The target is the DMAP1-binding domain of human DNA (cytosine-5)-methyltransferase 1, the enzyme that maintains DNA methylation after replication. Its site is largely helical, mixing aliphatic side chains with polar and charged ones.

Target sequence: PAISLPDDVRRRLKDLERDSLTEKECVKEKLNLLHEFLQTEIKNQLCDLETKLRKEELSEEGYLAKVKSLLNKDLSLENGAHAYNREVNGRLEN

Starting minibinder, 93 residues: SEEELMEPYIVEFILVDKNNPDAPLIIISDEMTKLQAIVFALFEPRYAAEIVPKIEKDGESIRLSVAKKGGEPMITDLKDKEKMKKILKKLVN

Structure prediction before any mutation:
Amino acid sequence: PAISLPDDVRRRLKDLERDSLTEKECVKEKLNLLHEFLQTEIKNQLCDLETKLRKEELSEEGYLAKVKSLLNKDLSLENGAHAYNREVNGRLEN
Amino acid sequence: SEEELMEPYIVEFILVDKNNPDAPLIIISDEMTKLQAIVFALFEPRYAAEIVPKIEKDGESIRLSVAKKGGEPMITDLKDKEKMKKILKKLVN
């Protein structure tokens, strides 16, 4: 279920461990690398989604509705505590 | 709504000492649209299993904070898949 990191990101993580950084500096640089990678992945995923939806020639409103539908489908496939129903307790929660 | 998905959100990685969580050690912040934050929250857990162990030390925790700009943050441990699902559900609705 976990997606493997690209080899260049994994290599950069190893390189940070070899550097003569303090432990705190090393953690900070690894967090920066993680942040950079996830930003790149966000852009890639949105670009890929836009390309797929552009072939369908959807309006801007149709595009956003399709994105919401795909995101909700992924949520349903992973199954959470609310898998069989919406509200699970008596308290009014989101 | 289309305009809702373009609303600005703040997403932060927060390194905390579990013994002193109110004083974060490192904060990395980024501003993005609601749509970007939803995509981020959807895909981040898929990478967390490999990334978090390479960064997180005993006694430390990496947390993710997601907030509408000017609003109250939703915060979870980066590896907490169930709470991340709750955040994602709130973002999509």

Nothing here is measured: all structures and effects on binding are computed.

## Step 1

The binder receives leucine in place of Val39, phenylalanine in place of Ile62 and asparagine in place of Lys85. By the model's reckoning, it binds as poorly as the start. Neither design docks reliably, and the start is retained.

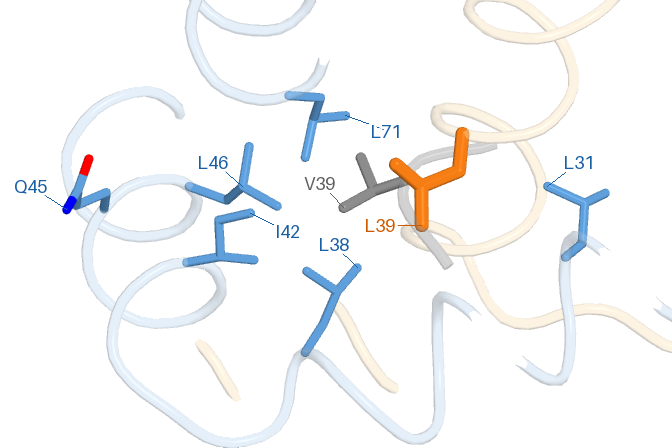
Leucine (orange) in place of Val39 (gray), with target residues including Ile42, Leu46 and Leu71 (blue). These views use one predicted model apiece and draw its polar contacts as dashes; the text goes by what most predictions agree on, which may be fewer bonds.

## Step 2

Threonine in place of Phe43, tyrosine in place of Glu50 and glutamine in place of Val92 would seem to leave predicted affinity where it was. These helical edits yield no dependable complex and are dropped.

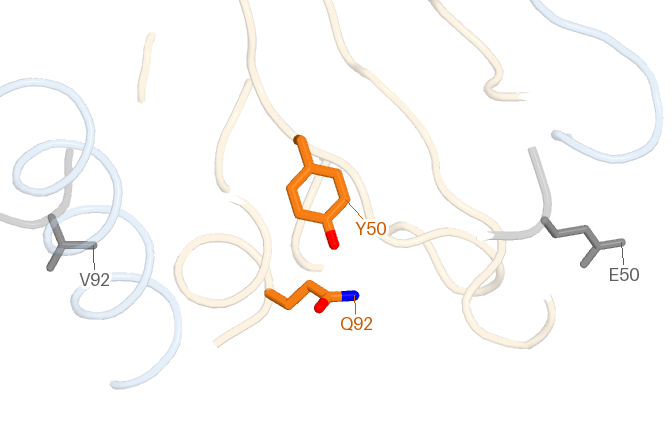
Tyrosine in place of Glu50 and glutamine in place of Val92, with the old binder overlaid on the new pose and no target residue nearby.

## Step 3

The variant with glutamate in place of both Ile28 and Asp30, and tyrosine in place of Phe40, is computed to be affinity-preserving. Its placement remains uncertain, so the start stands.

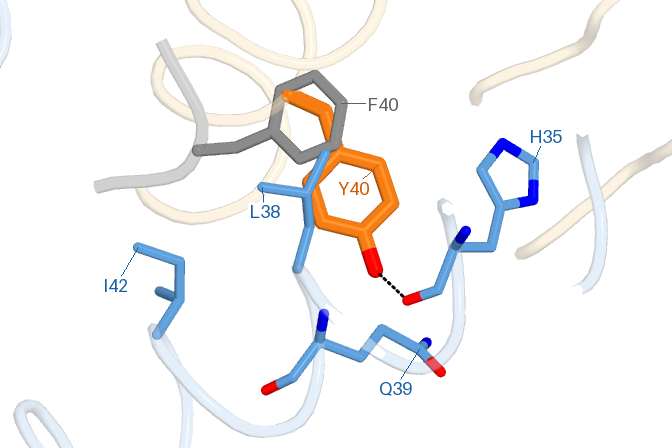
Tyrosine in place of Phe40, with target His35, Leu38, Gln39 and Ile42.

## Step 4

Given tryptophan in place of Tyr47, arginine in place of Lys57 and valine in place of Leu88, the variant is expected merely to equal the start. It offers no trustworthy contacts and is set aside.

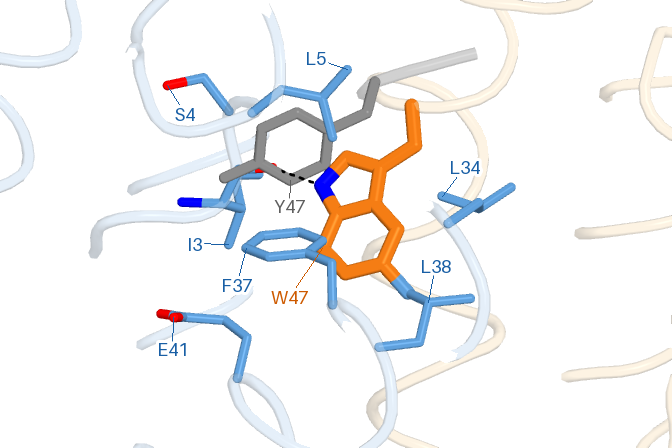
Tryptophan in place of Tyr47 near target Leu5, Phe37 and Glu41, with the old binder overlaid on the new pose.

## Step 5

The edits are glutamate in place of Leu25, tyrosine in place of Phe40 and alanine in place of Glu44. The model reckons this a far stronger binder, and it becomes the best design so far.

A defined interface appears. The binder's loop residue Glu25 forms salt bridges with target Lys24 and Lys28. On binder helix 2, Tyr40 lies against target His35, Leu38 and Ile42 and hydrogen-bonds to the histidine, while Ala44 grazes target Leu34 and Leu38. Alanine plausibly spares those leucines an adjacent charge. No edit can be credited alone, and the tyrosine did not suffice with different companions in step 3.

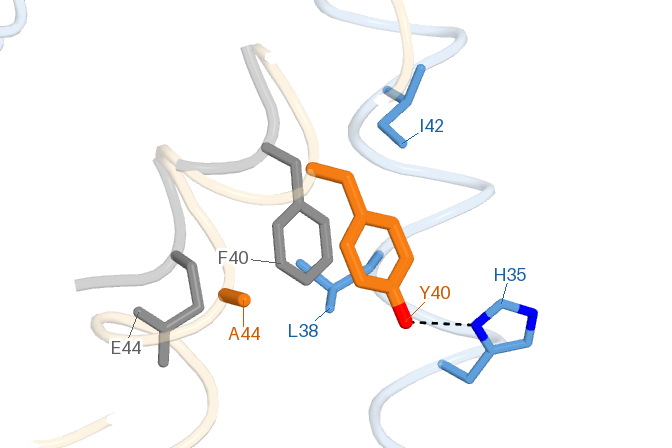
Tyrosine in place of Phe40 and alanine in place of Glu44, with target His35, Leu38 and Ile42.

## Step 6

Isoleucine in place of Gln36, phenylalanine in place of Ile55 and histidine in place of Lys85 appear to leave predicted affinity far lower. Previously, Gln36 touched target Ile42, Ile55 met target Val27, and Lys85 paired with target Glu78. Reliable docking now disappears, perhaps through crowding or the lost charge pair, and the edits are discarded.

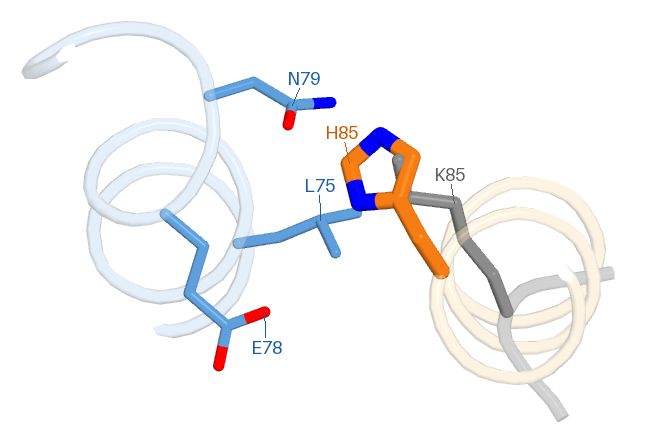
Histidine in place of Lys85, with target Leu75, Glu78 and Asn79.

## Step 7

This variant carries tyrosine in place of both Glu25 and Ile51, glutamine in place of Asp30 and threonine in place of Arg46. The model annotates it as sharply affinity-lowering, and it is dropped.

No credible complex remains. Tyrosine cannot reproduce Glu25's salt bridges, and a ring may fit poorly where Ile51 nestled against target Leu5, Lys30 and Leu34. Asp30's hydrogen bonds and Arg46's glancing contact are also at stake, so the cause is unresolved.

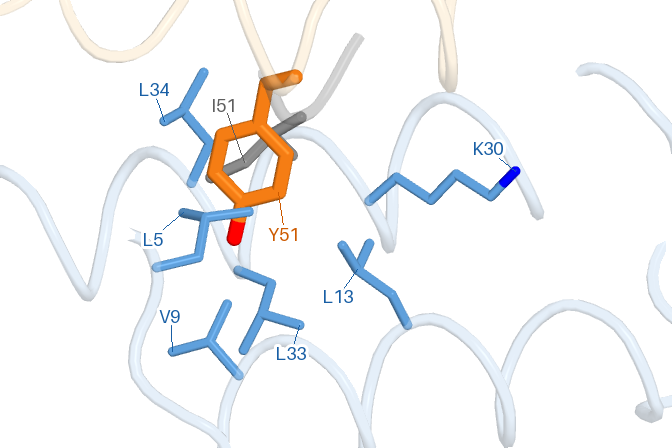
Tyrosine in place of Ile51, with target Leu5, Leu13, Lys30 and Leu34.

## Step 8

Given glutamine in place of Asp30, arginine in place of Phe43, tryptophan in place of Tyr47 and histidine in place of Val92, binding is expected to fall far short of the best design so far.

Gln30 keeps hydrogen bonds to target His35 and Gln39, and Arg43 gains a salt bridge to target Asp74. However, Trp47 trades target Ile3 for Leu38, His92 leaves target Lys68 and Leu71, and the binder shifts. Lost packing may outweigh the new charge pair. The step 5 design stays.

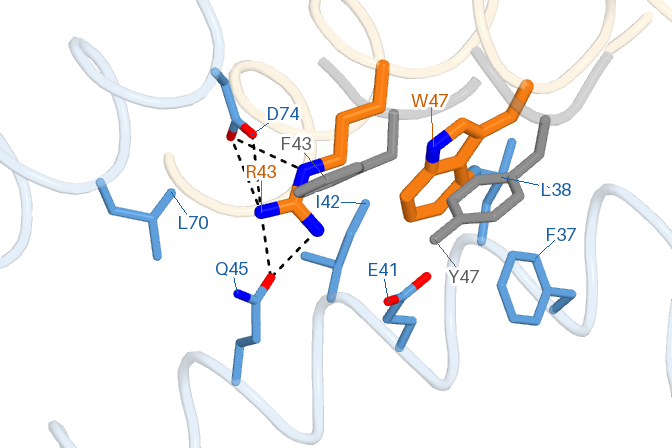
Tryptophan in place of Tyr47 and arginine in place of Phe43, with target Phe37, Gln45 and Asp74.

## Step 9

With leucine in place of both Val39 and Ile62, and methionine in place of Leu42, the binder is slightly stronger by the model's reckoning. All three edits are carried forward.

Their partners are unchanged: target Ile42 and Leu46 for Leu39, target Asp74 for Met42, and target Leu31 for Leu62. The gain may reflect a subtly better hydrophobic fit.

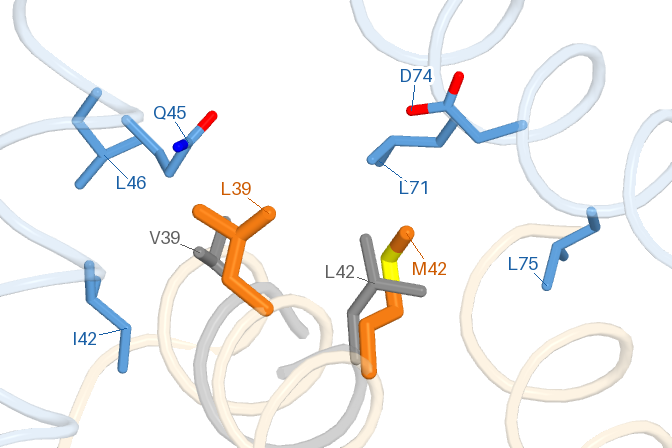
Leucine in place of Val39 and methionine in place of Leu42, with target Ile42, Leu46 and Asp74.

## Step 10

Tyrosine in place of Glu25, leucine in place of Tyr47, valine in place of Glu50 and serine in place of Lys89 would seem to lower modelled affinity, and are not kept.

Tyr25 exchanges two salt bridges for simple contact with target Lys24, and Leu47 no longer reaches target Glu41. Val50 still touches target Leu5. The binder shifts, and new hydrogen bonds from Ser89 to target Lys73 apparently fail to compensate.

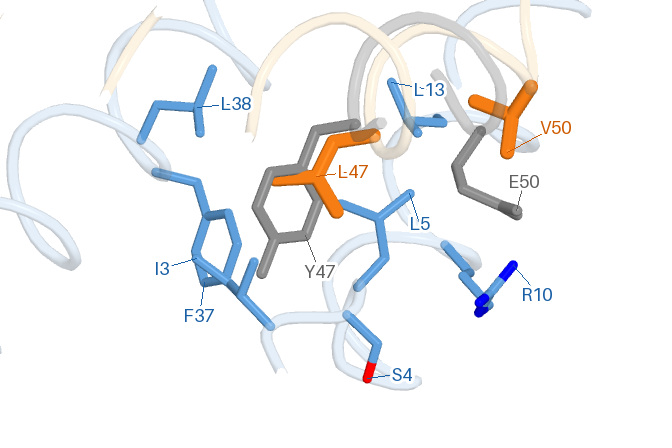
Leucine in place of Tyr47 and valine in place of Glu50, with target Leu5, Arg10 and Phe37.

## Step 11

The edits are leucine in place of Glu2, lysine in place of both Arg46 and Val92, and tyrosine in place of Glu60. The variant is predicted to be slightly affinity-enhancing and becomes the best design so far.

Leu2 removes a negative charge beside target Glu60 and rests on target Tyr63. Where arginine touched only target Ile3, Lys46 also reaches target Leu77 and Asp74, engaging the latter through a salt bridge and a backbone hydrogen bond. Tyr60 gains contact with target Val27, and Lys92 hydrogen-bonds to the backbone of target Leu71. Better charge matching may contribute, although salt bridges to target Lys24 and Lys68 are lost elsewhere.

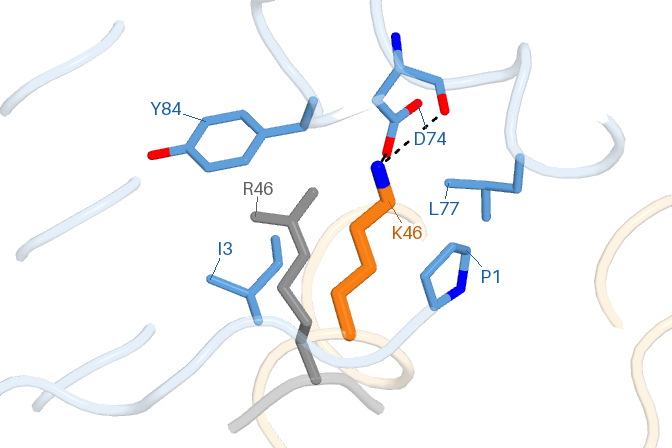
Lysine in place of Arg46, with target Ile3, Asp74 and Leu77.

## Step 12

Given glutamate in place of both Leu2 and Asp58, and leucine in place of Ile51, the variant is expected to bind less well than the best design so far, which stands.

Glu2 restores the likely repulsion from target Glu60. Leu51 abandons target Leu13 and Leu34 for Lys30, while Glu58 loses target Val27 and stays near the acidic target Glu23. Both charge and packing could explain the decline.

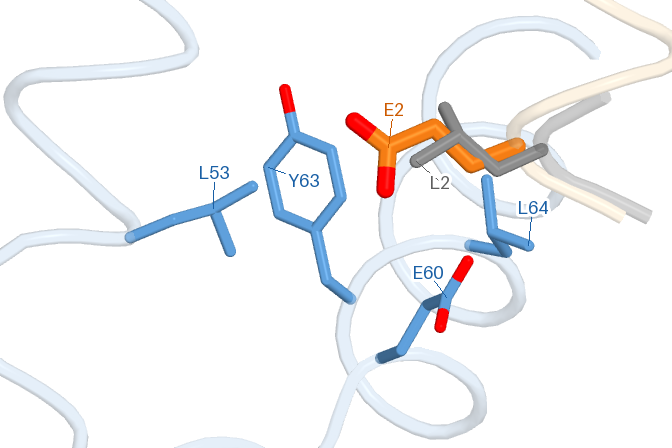
Glutamate in place of Leu2, with target Glu60, Tyr63 and Leu64.

## Step 13

With methionine in place of Ile38, histidine in place of Leu39 and leucine in place of Glu50, the model reckons the binder far weaker. The edits are rejected.

Met38 keeps its contact with target Leu71, but His39 loses target Leu70 and Leu71 and brings a polar ring to an aliphatic patch. Leu50 gives up target Leu5 and the salt bridge to target Arg10. Either loss could be costly.

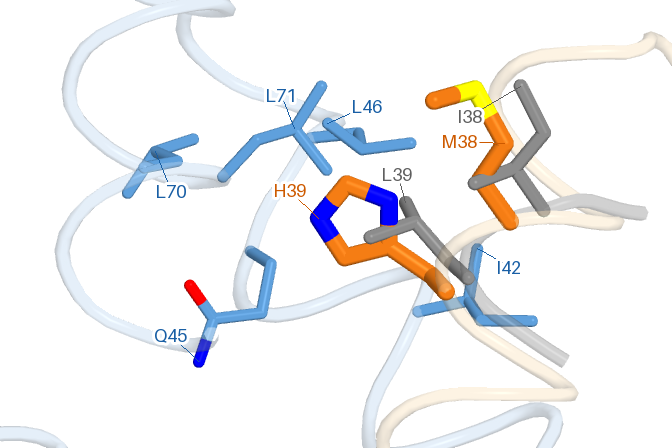
Histidine in place of Leu39 and methionine in place of Ile38, with target Ile42, Leu46 and Leu71.

## Step 14

Threonine in place of Ile27, asparagine in place of Phe43 and leucine in place of Pro45 seem to leave predicted affinity about level, and are not adopted.

Asn43 replaces ring contacts with target Glu41, Ile42 and Gln45 by a hydrogen bond to that glutamine. From previously unengaged positions, Leu45 reaches target Leu75 and Thr27 brushes target Leu31. Gains and losses may cancel.

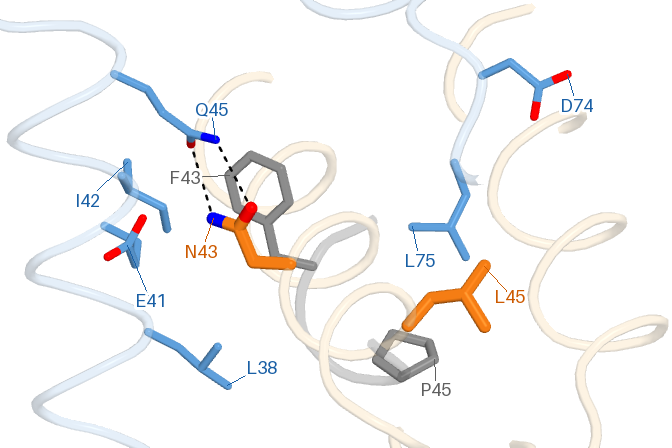
Asparagine in place of Phe43 and leucine in place of Pro45, with target Ile42, Gln45 and Leu75.

## Step 15

The variant with asparagine in place of Ile28, isoleucine in place of Lys46 and phenylalanine in place of Lys92 is computed to be affinity-lowering and is set aside.

On binder strand 2, Asn28 hydrogen-bonds to target Asn32 but loses target Leu31. The two nonpolar replacements retain some packing but forfeit the lysines' polar bonds to target Asp74 and Leu71, suggesting that this edge of the site suits hydrogen-bond donors.

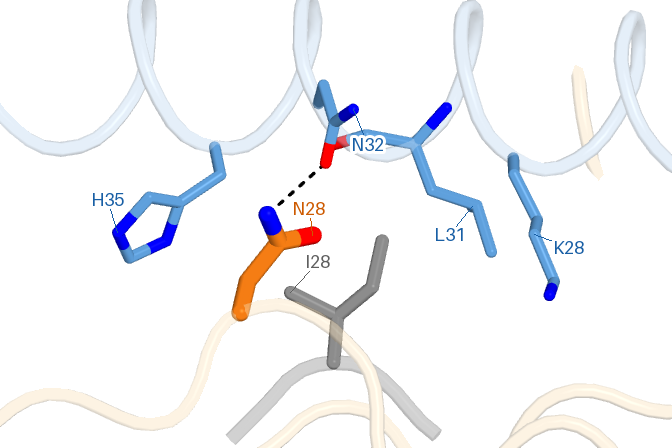
Asparagine in place of Ile28, with target Leu31, Asn32 and His35.

## Step 16

Given lysine in place of Leu2, tryptophan in place of Phe13 and valine in place of Lys92, binding is expected to fall short of the best design so far.

Lys2 touches target Tyr63 without pairing with target Glu60. On binder strand 1, the larger Trp13 keeps target Leu31 and Leu34 but loses Leu38, possibly through poorer shape matching. Val92 lacks the hydrogen bond to target Leu71. None of these edits is kept.

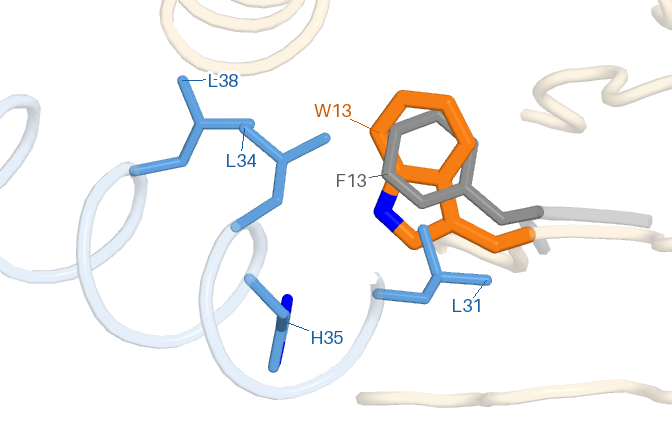
Tryptophan in place of Phe13, with target Leu31, Leu34 and Leu38.

## What the predictions favor

The best design overall is that of step 11, which includes the edits of steps 5 and 9. It is predicted to bind far better than the start, with moderate confidence in its interface.

Final sequence: SLEELMEPYIVEFILVDKNNPDAPEIIISDEMTKLQAILYAMFAPKYAAEIVPKIEKDGYSLRLSVAKKGGEPMITDLKDKEKMKKILKKLKN

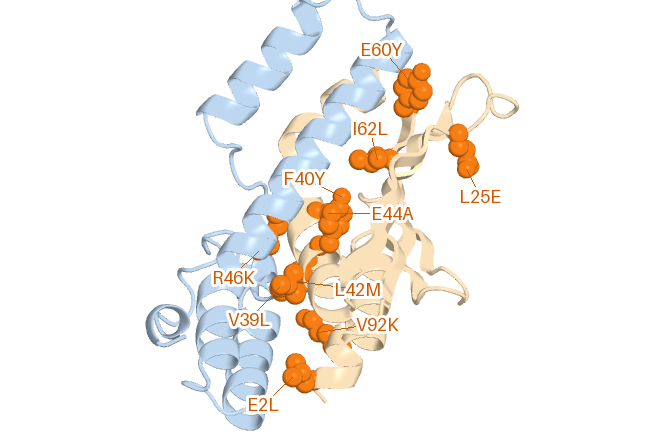
The final complex, with the target pale blue, the binder pale orange and side chains that differ from the start as orange spheres.

The predictions favor a hydrophobic interface built around binder helix 2. Leu39 meets target Ile42, Leu46, Leu70 and Leu71; Tyr40 both packs and hydrogen-bonds at target His35; Tyr47 covers target Leu5 and Phe37; and Ile51 meets target Leu13 and Leu34. Binder position 44 is small and uncharged. From the binder's strands, Phe13, Leu15, Ile28 and Leu62 surround target Leu31.

Around this core, the favored design offers complementary polar groups: Asp30 for target His35 and Gln39, Glu50 for target Arg10, Lys46 for target Asp74, and Lys92 for the backbone of target Leu71. Because edits come in groups, individual preferences remain inferences. With that caveat, the predictions argue against an acid at binder position 2 or 44, a polar residue at 28 or 39, tyrosine at 25, and bulkier aromatic side chains at 13, 47, 51 or 55.